# Mutational analysis of a nanobody directed at SdhE

The target was the FAD assembly factor SdhE from Alphaproteobacteria.

Target sequence: MALSKVAGEDISTRRRRLRYRAWHRGMREMDLILGPYVDEHIGTMEEPALDRLEVLMDELDADLLAWILGQEPAPADLDPQLIADLAAHCRERHRT

Starting nanobody, numbered sequentially along the chain: EVQLVESGGGLVQPGGSLTLSCAASGFTISNFLVAWYRQAPGKKRELVAGIDDNGWTLYMDSVKGRFTISRDNAKNSVYLQMNSLRAEDTAVYYCAAMDLSSDSLSYDYDYWGQGTLVTVSS

Folding the sequences together gives this model.
Amino acid sequence: MALSKVAGEDISTRRRRLRYRAWHRGMREMDLILGPYVDEHIGTMEEPALDRLEVLMDELDADLLAWILGQEPAPADLDPQLIADLAAHCRERHRT
Amino acid sequence: EVQLVESGGGLVQPGGSLTLSCAASGFTISNFLVAWYRQAPGKKRELVAGIDDNGWTLYMDSVKGRFTISRDNAKNSVYLQMNSLRAEDTAVYYCAAMDLSSDSLSYDYDYWGQGTLVTVSS
Repeated sequence: MALSKVAGEDISTRRRRLRYRAWHRGMREMDLILGPYVDEHIGTMEEPALDRLEVLMDELDADLLAWILGQEPAPADLDPQLIADLAAHCRERHRT
Repeated sequence: EVQLVESGGGLVQPGGSLTLSCAASGFTISNFLVAWYRQAPGKKRELVAGIDDNGWTLYMDSVKGRFTISRDNAKNSVYLQMNSLRAEDTAVYYCAAMDLSSDSLSYDYDYWGQGTLVTVSS
């Protein structure tokens, strides 16, 4: 899948683009998992981390949610640490 | 001097179609995310559709498959094609633009239009 990165653009522009996309996926439950996670972490993500985030965000919301909730194993070609971080983030929000 | 101007609203029968336009003046829209919102009487303003600077699009569920957002950077404009209109689509439609090249941490839109009324009635 081709990344949306624009050659020569400021990384802050890419962060703003991906932050908006994270909050507006179209499934409320997924928005409320990915949006807050990205708000917390995107400001310190460099290009390689942004690449991995964008690849993950290209997946269908239903699939992504099933992986995050542990209902199905995630594909091997996705960043397993990012999936684990999202799952942990989701569990922490649930405790409050 | 800087403004977004919506046009294309009007009265249409259920099942009909309208094309809304959002024209930018005083700035170049190509680096902006542009979204359409609507507000019916007595309801909160709600996001309808959006398009970012790379052509990524979003739609609320109730309009998906019926509405199509597009951009034409050469004309400094964004469009909302609305098909299969229903009575519940009656609202004032606003376009809003967010500068993605800004160094601001705010998610607030930088510019809003004044709105164009769409009435779907027999």

All structures and effects on binding described here were computed predictions, and none was measured.

1. W56->Y, in CDR2 of the binder, was predicted to weaken affinity greatly relative to the starting design, which served as the first template. The tryptophan had rested against target Y20, R21 and H24, whereas the tyrosine candidate could not be placed reliably on the target. Tyrosine is also aromatic, so the result suggested that this surface needed the breadth of the indole ring.

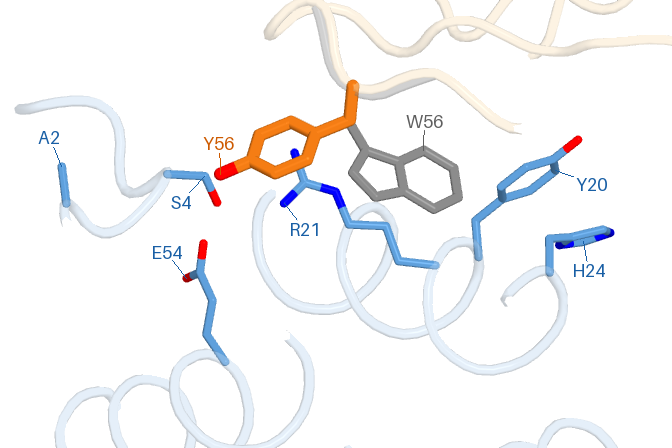
W56->Y overlaid on the template's pose near target Y20, R21 and H24, with the old side chain in gray, the new one in orange and target residues in blue. In every panel, a dashed line is a polar contact in that particular model; the discussion ignores those that don't recur across predictions.

2. Bearing L58->F, also in CDR2, the binder was expected to bind with about the same strength. Phenylalanine lay against target Y20 and H24, as leucine had. Elsewhere, binder W56 lost contact with target Y20, and binder L100 traded a backbone hydrogen bond to target T13 for contact with R17. The larger side chain apparently fitted without net benefit and was not kept.

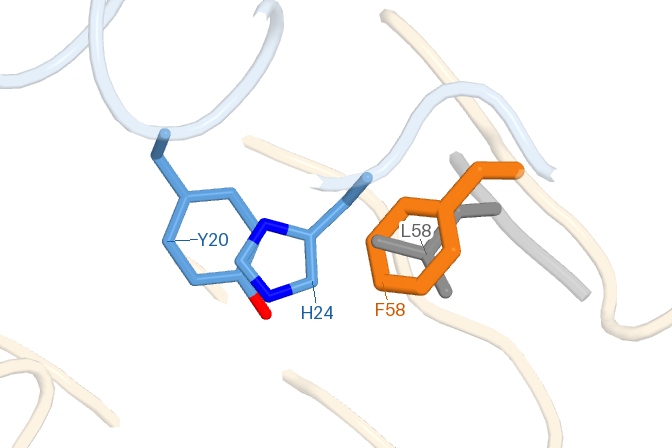
L58->F with target Y20 and H24.

3. The computed effect of D52->K on binding was strongly unfavorable. This CDR2 aspartate had formed a salt bridge with target R21, and no dependable binding mode emerged with lysine. Reversing the charge probably replaced an attraction with a repulsion beside an arginine-rich helix of the target.

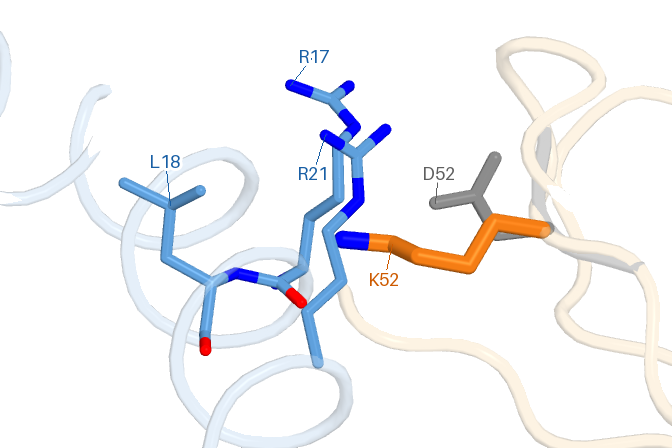
D52->K overlaid on the template's pose, with target R17, L18 and R21.

4. D53->Q, at the next CDR2 position, sharply lowered predicted affinity. The aspartate had been paired with target R17 in a salt bridge, while the position of the mutant on the target was uncertain. Glutamine can form hydrogen bonds but is longer and neutral, which suggested that polarity alone could not stand in for a short acidic side chain.

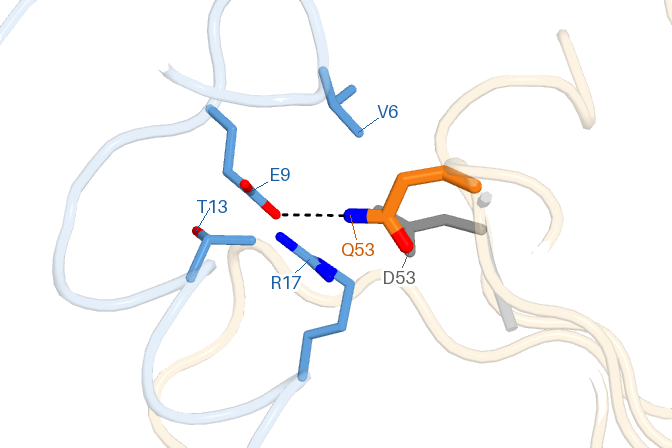
D53->Q with target V6, E9, T13 and R17.

5. With S102->F in CDR3, the binder was predicted to bind far less strongly. The serine had only grazed target S12 and R16, yet the phenylalanine candidate yielded no trustworthy complex. Such slight contacts did not account for the loss, although the loop may have needed a very small residue here to hold its shape.

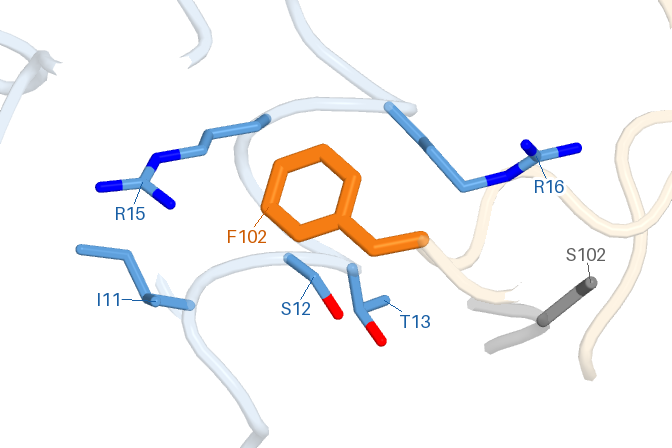
S102->F overlaid on the template's pose, with target S12, T13, R15 and R16.

6. The modelled effect of Y107->L, in CDR3, was favorable. Tyrosine had contacted target R19 and W23 and hydrogen-bonded to the R19 backbone, whereas leucine kept only the packing against R19. Binder M98 gained contact with target R16, and binder L100 lost its backbone hydrogen bond to target T13. These changes did not readily explain the gain, though a smaller hydrophobic residue may have let the loop settle more comfortably. This candidate became the template.

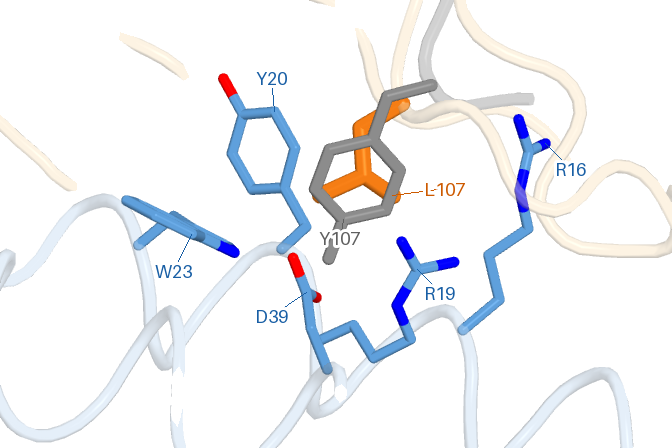
Y107->L with target R16, R19, Y20 and W23.

7. L100->S + S101->L greatly weakened predicted affinity relative to the new template. In CDR3, L100 had leaned on target R16, while S101 had only brushed target T13. Once the two were exchanged, the binder had no well-defined placement. Loss of nonpolar contact with the arginine was a plausible cause, but added bulk at binder position 101 could also have contributed.

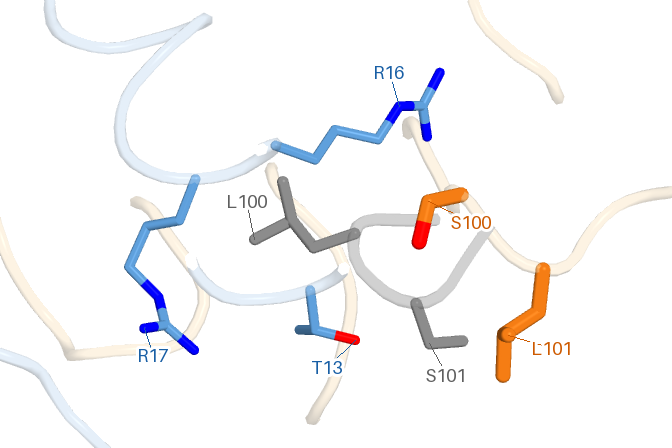
L100->S + S101->L overlaid on the template's pose, with target T13, R16 and R17.

8. Carrying N54->F + W56->Y in CDR2, the binder was expected to bind much less strongly. In the template, N54 had hydrogen-bonded to the backbone of target S4 and contacted both S4 and R17, while binder W56 had covered target Y20 and R21. The mutant complex was too uncertain to interpret. Because W56->Y had already been very damaging alone, the result said little about phenylalanine at position 54.

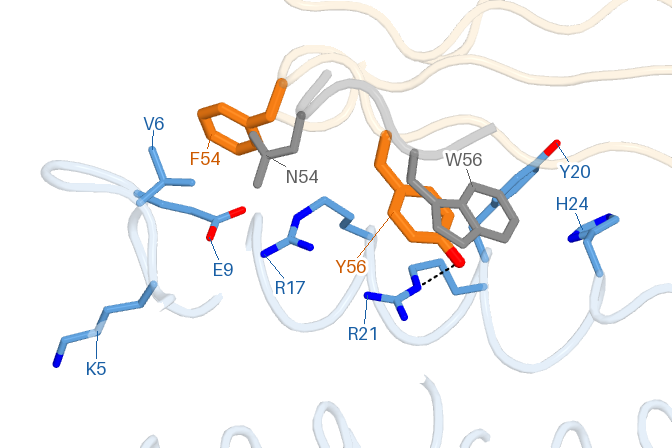
N54->F + W56->Y with target V6, R17, Y20, R21 and H24.

9. The predicted effect of L58->H on binding was essentially null. Histidine preserved this CDR2 position's contacts with target Y20 and H24 and added a hydrogen bond to Y20. Binder L107 also came against that tyrosine, but binder Y109 lost its hydrogen bond to it. One polar partner seemed simply to have replaced another, and the template was unchanged.

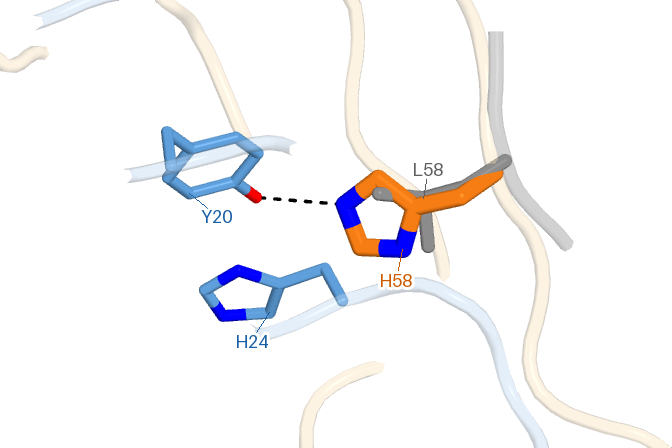
L58->H with target Y20 and H24.

10. S102->T, in CDR3, was computed to weaken affinity severely. Serine had made only marginal contact with target R16. Threonine hydrogen-bonded to that residue and made a backbone hydrogen bond to target S12, while binder N54 lost its packing against target S4. The contacts did not explain so large a decline. A branched side chain may have strained the loop, and the added hydrogen bonds were evidently no guarantee of a better design.

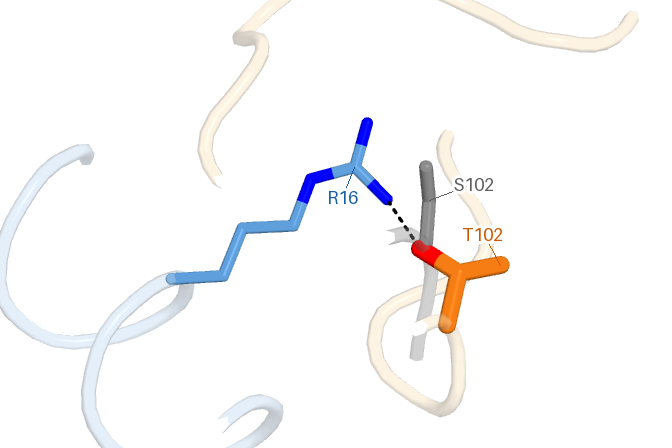
S102->T with target R16.

11. Bearing L58->H + S104->E, the binder was predicted to bind more strongly. H58 again contacted target Y20 and H24 and hydrogen-bonded to Y20, while binder Y109 lost its own bond to that residue. In CDR3, E104 retained the backbone hydrogen bond that serine had made to target R16. Since L58->H alone had been neutral on the same template, the gain pointed to S104->E, either itself or in combination, although no new glutamate contact explained it. Both mutations entered the template.

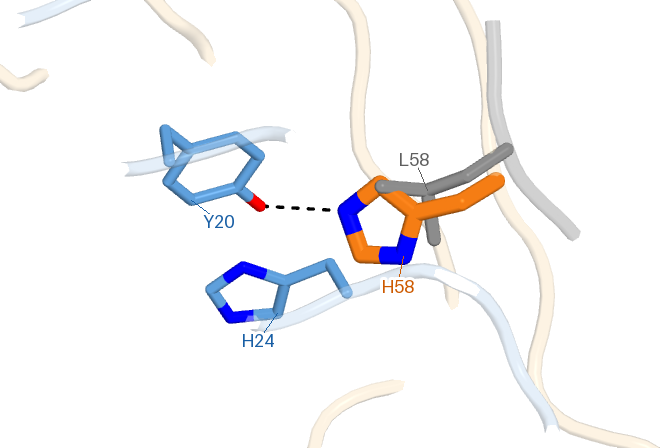
L58->H with target Y20 and H24.

12. The computed effect of S101->P + S102->R was strongly unfavorable. These CDR3 serines had lain at the edge of contact with target T13 and R16, respectively, and their replacement left no credible binding arrangement. Proline restricts the backbone, and arginine would bring bulk and positive charge near target R16. Neither mutation was isolated, but the outcome agreed with the earlier sensitivity of binder position 102.

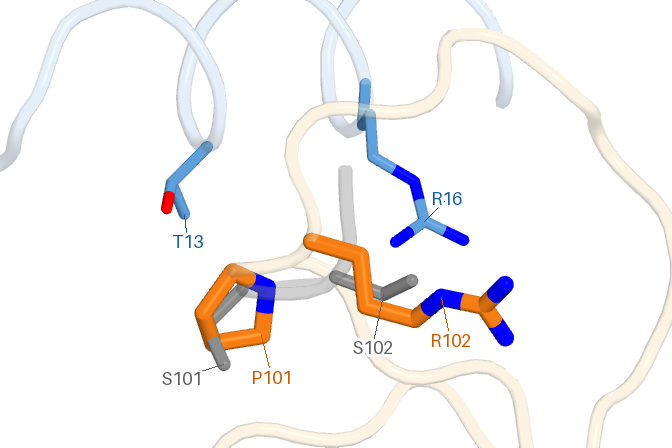
S101->P + S102->R with target T13 and R16.

13. W56->Y + L105->R weakened predicted affinity. In CDR2, tyrosine contacted and hydrogen-bonded to target R21 but gave up the tryptophan's contacts with Y20 and H24. In CDR3, R105 kept the backbone hydrogen bond to target R19. Around them, binder L47 met target H24, binder Y109 packed against and hydrogen-bonded to target Y20, and binder N54 lost contact with target R17. Reduced coverage at position 56 was a likely cause, although the share due to L105->R remained unknown.

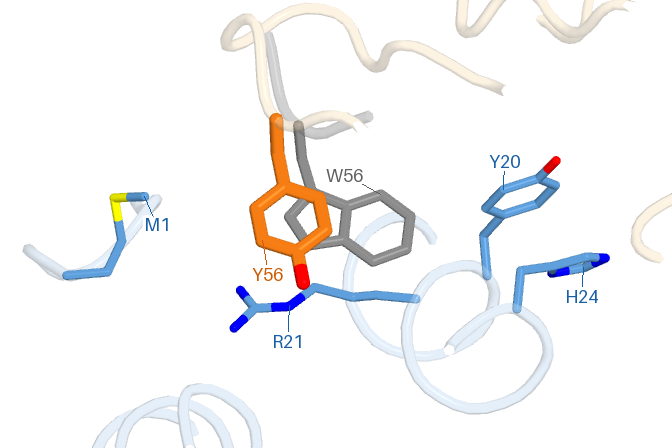
W56->Y with target Y20, R21 and H24.

14. With L33->V in CDR1, the binder was expected to bind more strongly. Valine sat against target Y20 just as leucine had, and binder L100 gained contact with target R17. The shorter side chain may have preserved the hydrophobic contact while allowing CDR3 to fit the helix more closely. The mutation was carried into the template.

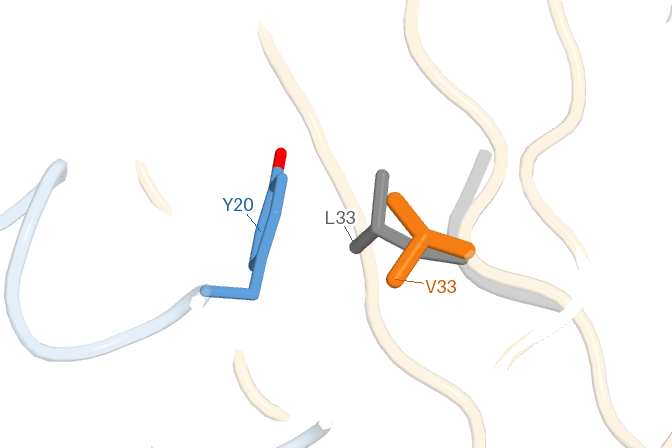
L33->V with target Y20.

15. The modelled effect of E104->R on binding was close to null. The backbone hydrogen bond from this CDR3 position to target R16 persisted, even though the mutation placed like charges near each other, and binder D52 gained contact with target R17. Tolerance of a charge reversal argued against an important electrostatic role for the glutamate, which nevertheless stayed in the template.

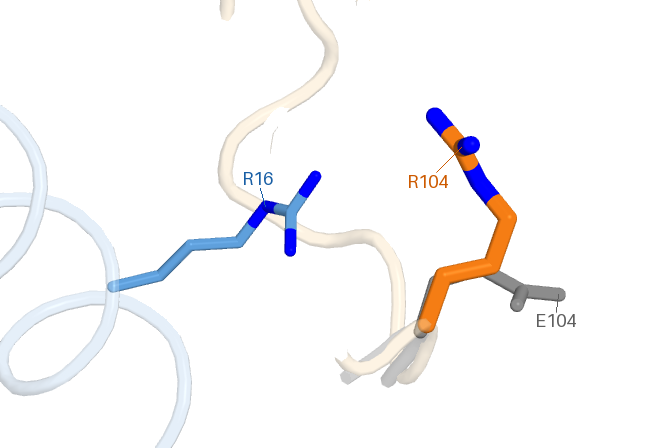
E104->R with target R16.

16. L107->P, in CDR3, was predicted to weaken affinity. Leucine in this template had touched target R16 and R19, whereas proline reached only R19. Binder L100 regained its backbone hydrogen bond to target T13, but binder D103 came close to the similarly charged target D10. Lost packing, a constrained backbone and this repulsion may each have played a part, and leucine was retained.

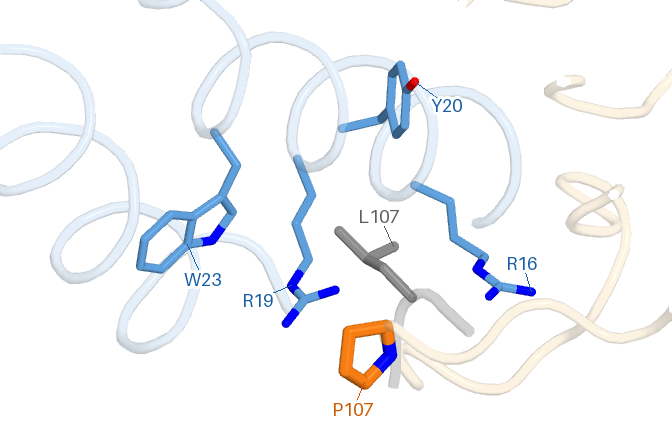
L107->P with target R16, R19, Y20 and W23.

17. Bearing E104->A, the binder was predicted to bind with roughly unchanged strength. Alanine made the same backbone hydrogen bond to target R16 as serine, glutamate and arginine had. This CDR3 position therefore seemed to act chiefly through its main chain, which left the gain in candidate 11 without a clear structural explanation. The template kept E104.

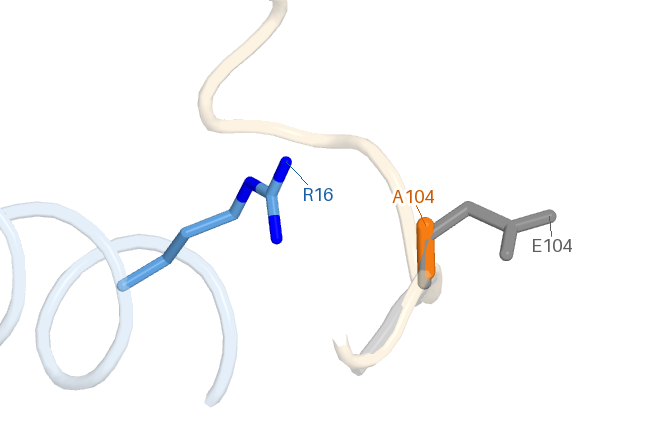
E104->A with target R16.

The best design in the series was candidate 14, which carried L33->V + L58->H + S104->E + Y107->L. Its interface was modelled with confidence, and it was predicted to bind far better than the starting nanobody.

Final sequence: EVQLVESGGGLVQPGGSLTLSCAASGFTISNFVVAWYRQAPGKKRELVAGIDDNGWTHYMDSVKGRFTISRDNAKNSVYLQMNSLRAEDTAVYYCAAMDLSSDELSLDYDYWGQGTLVTVSS

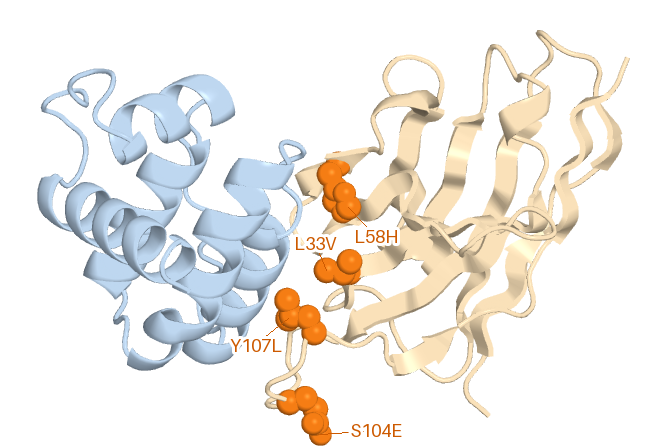
The whole final complex, with the target in pale blue, the binder in pale orange and the side chains that differ from the start as orange spheres.

Taken together, the predictions favored a binder that met the target's arginine-rich helix with acidic residues and covered the aromatic surface beside them. In CDR2, this meant D52 and D53 opposite target R21 and R17, and the broad ring of W56 across target Y20, R21 and H24. Binder N54 added a hydrogen bond to the backbone of target S4, although it was never varied alone. Target Y20 was further enclosed by binder M98, by position 33, where valine was preferred to leucine, and by position 58, where leucine, phenylalanine and histidine performed similarly.

In CDR3, the favored designs held target R16 and R19 through backbone hydrogen bonds from binder positions 99 and 104 to 106, supported by packing from L100 and L107. Position 104 accepted acidic, basic and small side chains, whereas position 107 did better with leucine than with tyrosine or proline. The predictions argued against giving up either CDR2 aspartate, replacing W56 with tyrosine, or exchanging L100 and S101. They also disfavored enlarging binder S102, where even threonine was very costly despite how little the serine contacted the target.